# Mutating a nanobody against a Paenibacillus nucleotidyltransferase domain-containing protein

The target was a nucleotidyltransferase domain-containing protein from Paenibacillus.

Target sequence: MKMIIFKVSGVLMKKEVSPDVLRSAKLFSEELLKRYLSIEQVLLFGSQVNGTAKPNSDIDILVIVHDYDEREAINREGFQIKYEIDQRIHFNAVTYEFNEPFIDRIRPGAVEIYSK

Starting nanobody, numbered sequentially along the chain: QVQLQESGGGLVQAGGSLRLSCAASGSLSSDDSMGWYRQAPGKQRELVAVISGKKTKYADSVKGRFTISRDNAKNTVYLQMDSLRPEDTAVYYCNAEQYSDDLYFYWGQGTQVTVSS

All structures and changes in binding were predicted by computation, and none was checked by experiment.

## V50Y/T56M

In the binder's CDR2, V50 lay against target Y68 and F98, while T56 only grazed F98. The mutant ranked lower, and the starting nanobody remained the working design. It could not be placed on the target with confidence, so crowding by the larger tyrosine is only a guess.

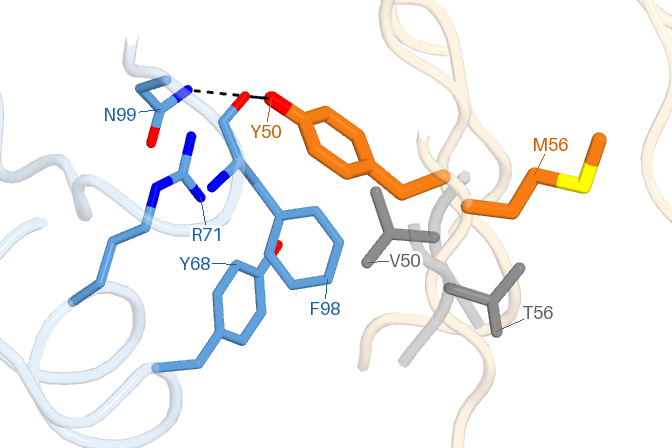
V50Y/T56M near target Y68 and F98, with old side chains gray, new ones orange and target residues blue. Here and below, any dashes link polar atoms that lie close in one sampled model; the text counts only contacts that most of the models share.

## Y99Q

The tyrosine at CDR3 position 99 rested on target F102. Replacing it with glutamine was predicted to strengthen binding, and this became the working design. Q99 kept the F102 contact and added a hydrogen bond to target N99, suggesting that a slimmer amide suited this partly polar spot. Elsewhere, binder K55 gained a hydrogen bond to the backbone of target E97, and the binder's own E97 no longer sat near the like charge of target E72.

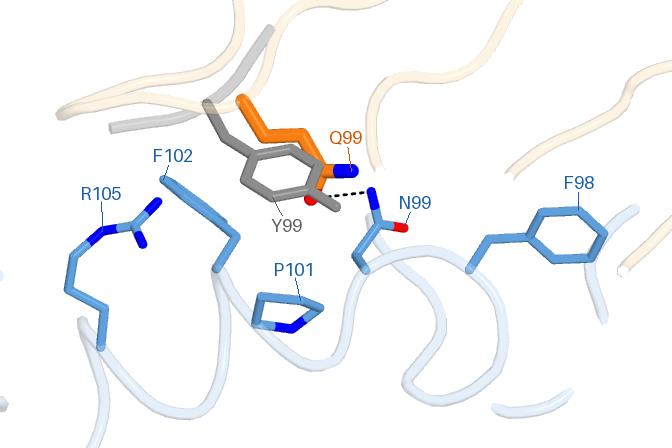
Y99Q beside target N99, F102 and R105.

## V50I/S52R/K57T

All three original CDR2 residues touched target F98, and V50 and K57 also met target Y68. Predicted affinity decreased sharply, and the mutations were dropped. I50 kept both neighbors and R52 reached target P101 and the backbone of target E97, but T57 lost Y68. The hydrogen bonds that had arrived with Y99Q also disappeared, although binder Q99 found the F98 backbone. Extra bulk around F98 or the shorter side chain at 57 could have been responsible.

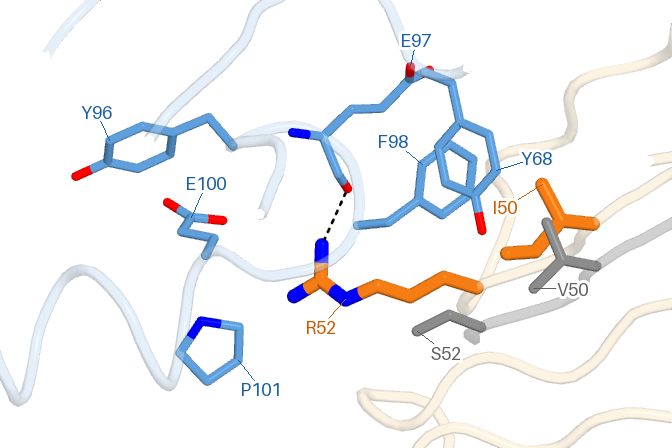
S52R and V50I near target Y68, E97, F98 and P101.

## S100G/D102R

In CDR3, the backbone of S100 hydrogen-bonded to target R105, and D102 sat near another negative charge, target D60. The mutant was expected to be a stronger binder, and both mutations were carried forward. G100 preserved the backbone bond, while R102 formed salt bridges with target D58 and D60 and leaned on H90. Turning repulsion into attraction probably outweighed the loss of binder Q99's bond to target N99, though neither mutation was tested alone.

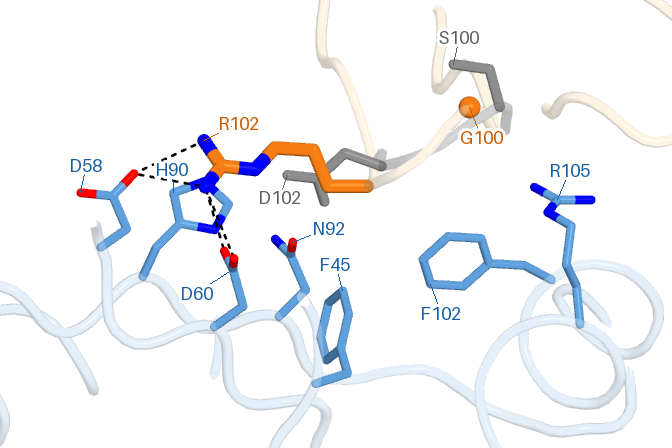
D102R and S100G with target D58, D60, H90 and R105.

## S33P/S52G/F105N

Binder S52 sat against target F98, which S33 in CDR1 only brushed, and F105 in CDR3 made scant contact with target N92. This combination ranked higher and became the working design. P33 now settled against F98 as G52 drew away, and N105 stayed peripheral. Binder Q99 regained its bond to target N99, and R102 reached target F45. Proline may have offered the F98 ring a better nonpolar surface, but its contribution was not isolated.

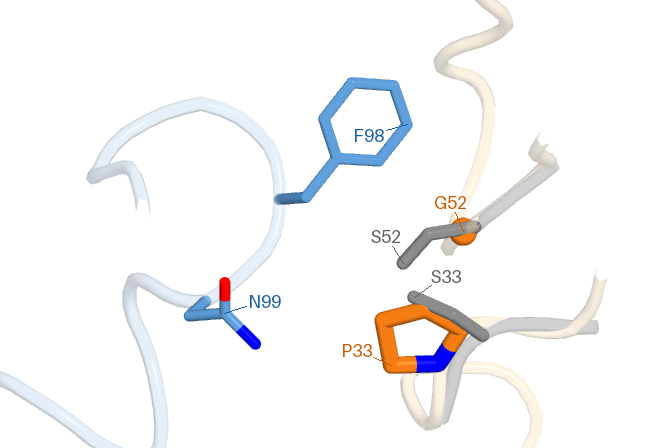
S33P and S52G around target F98 and N99.

## K55R

K55 in CDR2 lay along target E97 and F98. With arginine there, predicted affinity was essentially unchanged, so lysine stayed. R55 touched the same residues, as might be expected when one long, positive side chain replaces another.

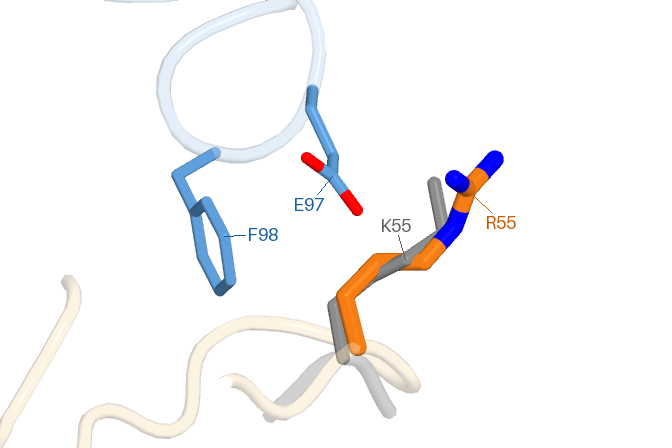
K55R beside target E97 and F98.

## Q99D/R102K

Binder Q99 hydrogen-bonded to target N99, touched F102 and held R105 through its backbone. Binder R102 bridged target D58 and D60 while contacting F45 and H90. The pair was predicted to weaken binding and was not kept. D99 made a salt bridge with R105 but gave up the glutamine's hydrogen bonds, and K102 retained the salt bridges but lost H90. Matching charges alone apparently could not make up for the lost bonding and packing.

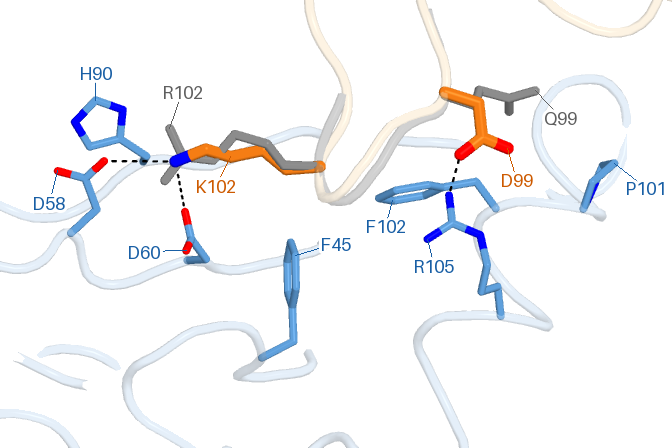
R102K and Q99D with target D58, D60, H90 and R105.

## L103F

L103 in CDR3 nestled against target N92 and F102. The phenylalanine mutant ranked lower, leaving leucine in place. F103 added target V94 and a backbone hydrogen bond to N92, and binder N105 also bonded to N92, but binder R102 and L47 lost target F45 and E72, respectively. The contacts do not clearly explain the result; the rigid ring may have shifted the loop.

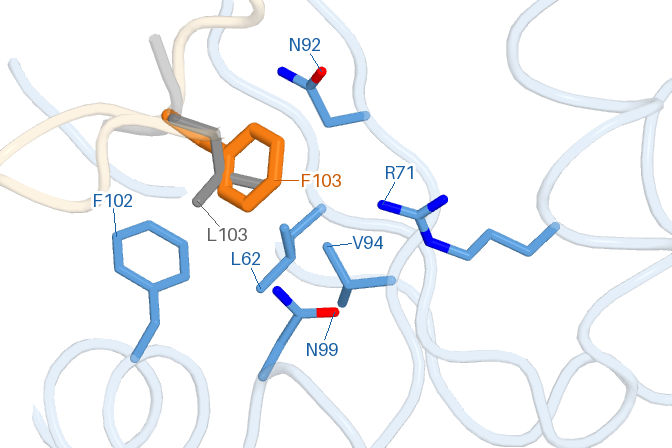
L103F among target N92, V94 and F102.

## G52S/Q99Y/R102D

These mutations restored starting residues where binder G52 skimmed target F98, Q99 bonded to N99, and R102 paired with D58 and D60. Predicted affinity decreased, and the working design stood. S52 and Y99 both hydrogen-bonded to the F98 backbone, and Y99 also to N99, but binder P33 lost F98. D102 forfeited the salt bridges and put a negative charge back beside D60, a likely cost that the new hydrogen bonds did not repay.

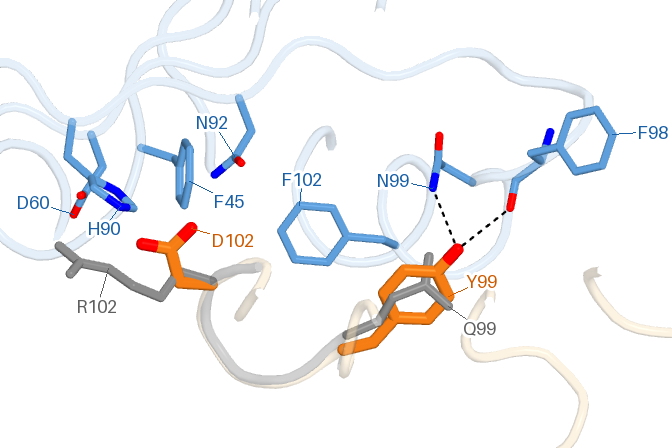
R102D and Q99Y near target D60, H90, F98 and N99.

## L103R

Binder L103 presented a nonpolar side chain to target N92 and F102. The arginine mutant was expected to be a much weaker binder and was discarded. R103 kept those neighbors and hydrogen-bonded to N92, but brought its positive charge close to target R71. Repulsion probably contributed, and the disturbance spread: binder R102 lost target F45, and framework residues Q44 and L47 lost target R76 and E72.

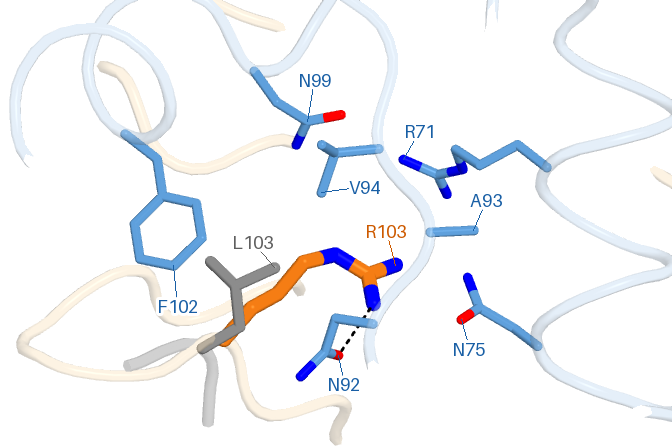
L103R with target R71, N92 and F102.

## P33S/E97Y

Binder P33 rested on target F98, while binder E97 formed a salt bridge with target R71 and a hydrogen bond with N99. The mutant ranked lower and was set aside. S33 had no stable contact, and Y97 traded the glutamate's interactions for a hydrogen bond to target N92. Either the lost packing or the lost charge pair could explain the decline.

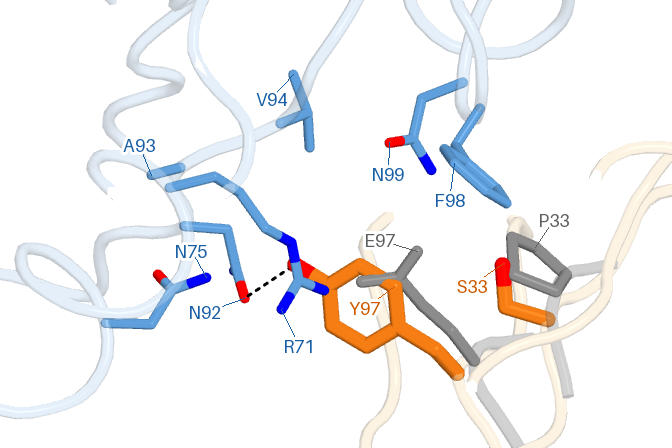
E97Y and P33S near target R71, N92, F98 and N99.

## P33V/I51L/G100Q

Binder P33 contacted target F98, I51 hardly reached it, and the G100 backbone bonded to target R105. The mutant ranked about level with the working design and was not adopted. Each new residue reproduced its predecessor's contacts. Valine seemed an adequate small nonpolar substitute at 33, and a bond made through the backbone at 100 could survive a change of side chain.

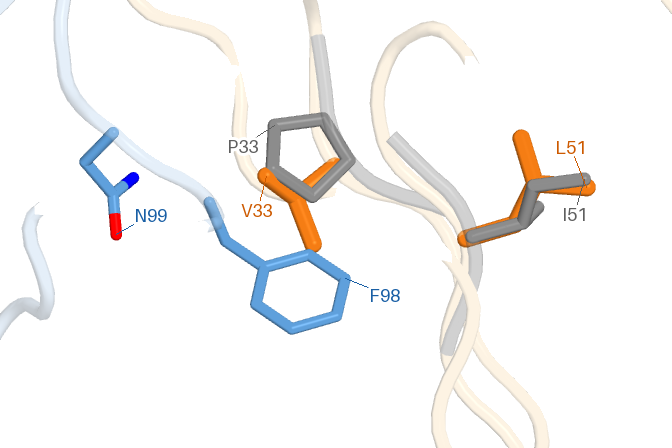
P33V and I51L beside target F98 and N99.

## D101W/L103N

In CDR3, D101 lay at the fringe of target F45, F102 and I106, and L103 pressed against N92 and F102. Together the mutations were predicted to weaken binding, and neither was retained. W101 met target D60, while N103 hydrogen-bonded to N92 and added target V94; binder R102 lost F45. Burying a polar amide in place of leucine may have been costly, although the tryptophan could also have contributed.

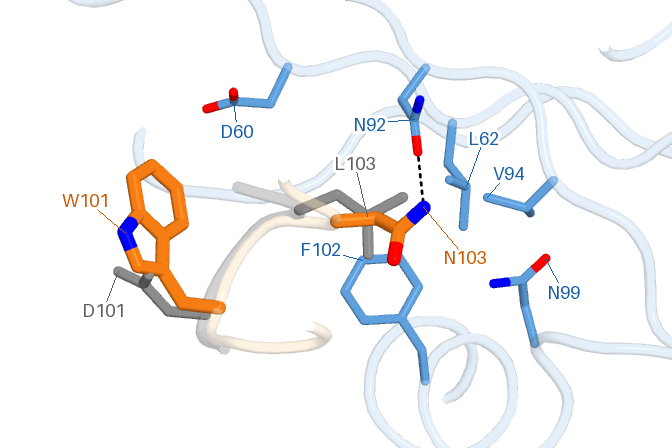
L103N and D101W with target D60, N92, V94 and F102.

## D31W/Q99L/D101W

Binder D31 grazed target F98, D101 was similarly marginal, and Q99 engaged target N99, F102 and R105. Predicted affinity decreased steeply, so the working design was unchanged. W31 reached target P101, but W101 made only glancing contacts. L99 kept F102 and the backbone bond to R105, yet its side chain could not hydrogen-bond to N99. That loss and a poorly accommodated tryptophan are both plausible causes.

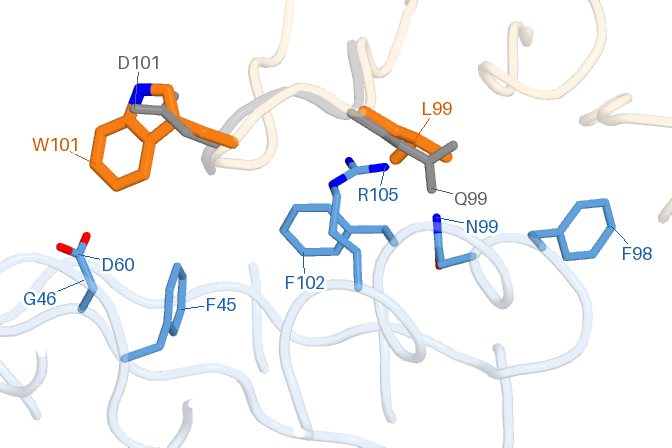
Q99L and D101W near target F45, D60, N99 and F102.

## D31Q

D31 in CDR1 had only a faint contact with target F98. Glutamine made no appreciable difference to predicted binding, and aspartate was kept. Q31 lay against target P101, but this contact at the edge of the interface seemed to be worth little.

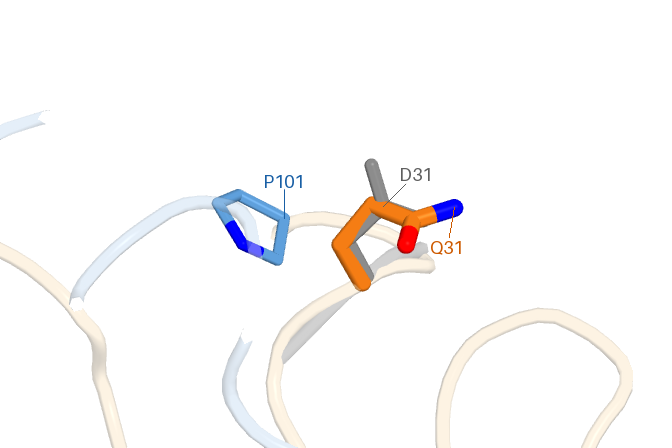
D31Q beside target P101.

## G52P

G52 in CDR2 sat just within reach of target F98. The proline mutant ranked far lower, and glycine remained. P52 made closer contact with F98, while binder K55 lost that ring. In the framework, Y37 gained a hydrogen bond to target Y68 and L47 left target E72. Proline restricts the backbone far more than glycine does, so it may have bent CDR2 out of a favorable shape.

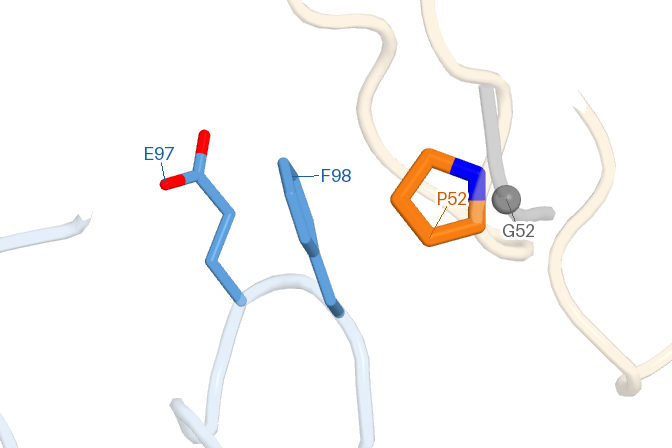
G52P near target E97 and F98.

## Q99Y/R102D

With binder G52 left intact, these reversions replaced Q99, the partner of target N99, and R102, the partner of target D58 and D60. The mutant was expected to be a weaker binder and was not carried forward. Y99 bonded to N99 and the target F98 backbone, while binder P33 again lost F98. D102 hydrogen-bonded to target H90 and N92 but faced the like charge of D60. The decline therefore did not require G52S, and the lost salt bridges remained a likely cause.

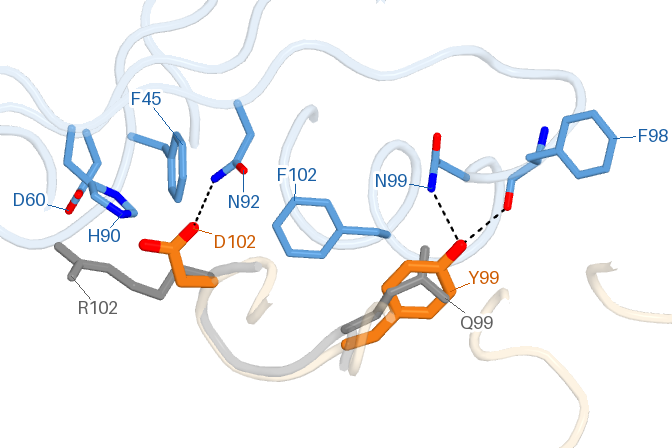
R102D and Q99Y with target D60, H90, N92, F98 and N99.

## P33F/E97D

Binder P33 lay on target F98, and binder E97 linked target R71 and N99. These mutations were predicted to weaken binding greatly and were rejected. F33 and D97 kept the same partners, but binder V50 lost target Y68 and Q99 lost its bond to N99. A bulkier ring or a shorter acid may have held its own contacts only by displacing others.

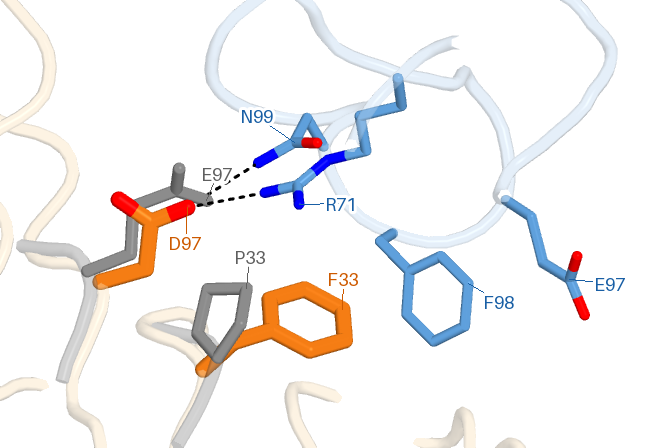
E97D and P33F near target R71, F98 and N99.

## The design with S33P/S52G/Y99Q/S100G/D102R/F105N

The best design combined Y99Q, S100G/D102R and S33P/S52G/F105N. It ranked far higher than the starting nanobody, and its interface was modelled with confidence.

Final sequence: QVQLQESGGGLVQAGGSLRLSCAASGSLSSDDPMGWYRQAPGKQRELVAVIGGKKTKYADSVKGRFTISRDNAKNTVYLQMDSLRPEDTAVYYCNAEQQGDRLYNYWGQGTQVTVSS

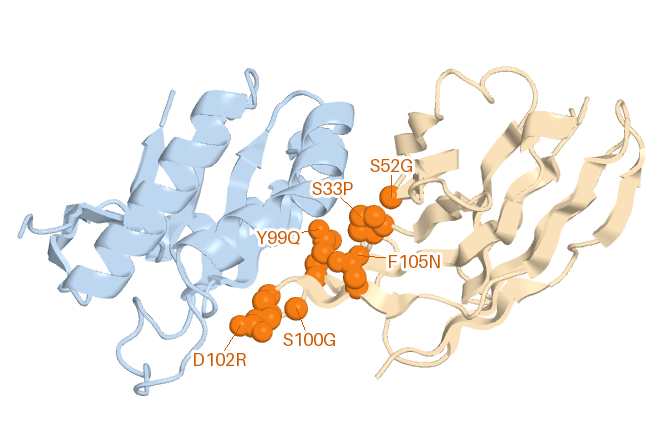
The final complex, with the target pale blue, the binder pale orange and side chains that differ from the start as orange spheres.

## What this target wants from a binder

In CDR3, the predictions favor arginine at 102 against target D58, D60, F45 and H90, and glutamate at 97 against target R71 and N99, although neither position was mutated alone. They favor glutamine at 99, between target N99 and F102, and leucine at 103, against target N92 and F102. Binder position 100 holds target R105 through its backbone and appears tolerant.

Around target Y68 and F98, they favor a compact nonpolar residue such as proline or valine at binder position 33, alongside V50, G52 and K57, with either lysine or arginine at 55. Framework residues Y37, Q44 and L47 complete the modelled interface at target Y68, E72 and R76, but were never varied.

The predictions argue most directly against proline at binder position 52 and arginine or phenylalanine at 103. Combined mutants also cast doubt on an acid at 102, tryptophan at 101 and added bulk near target F98. Several lower-ranked mutants gained new contacts, so the predictions favor preserving charge pairing and loop fit over simply touching more of the target.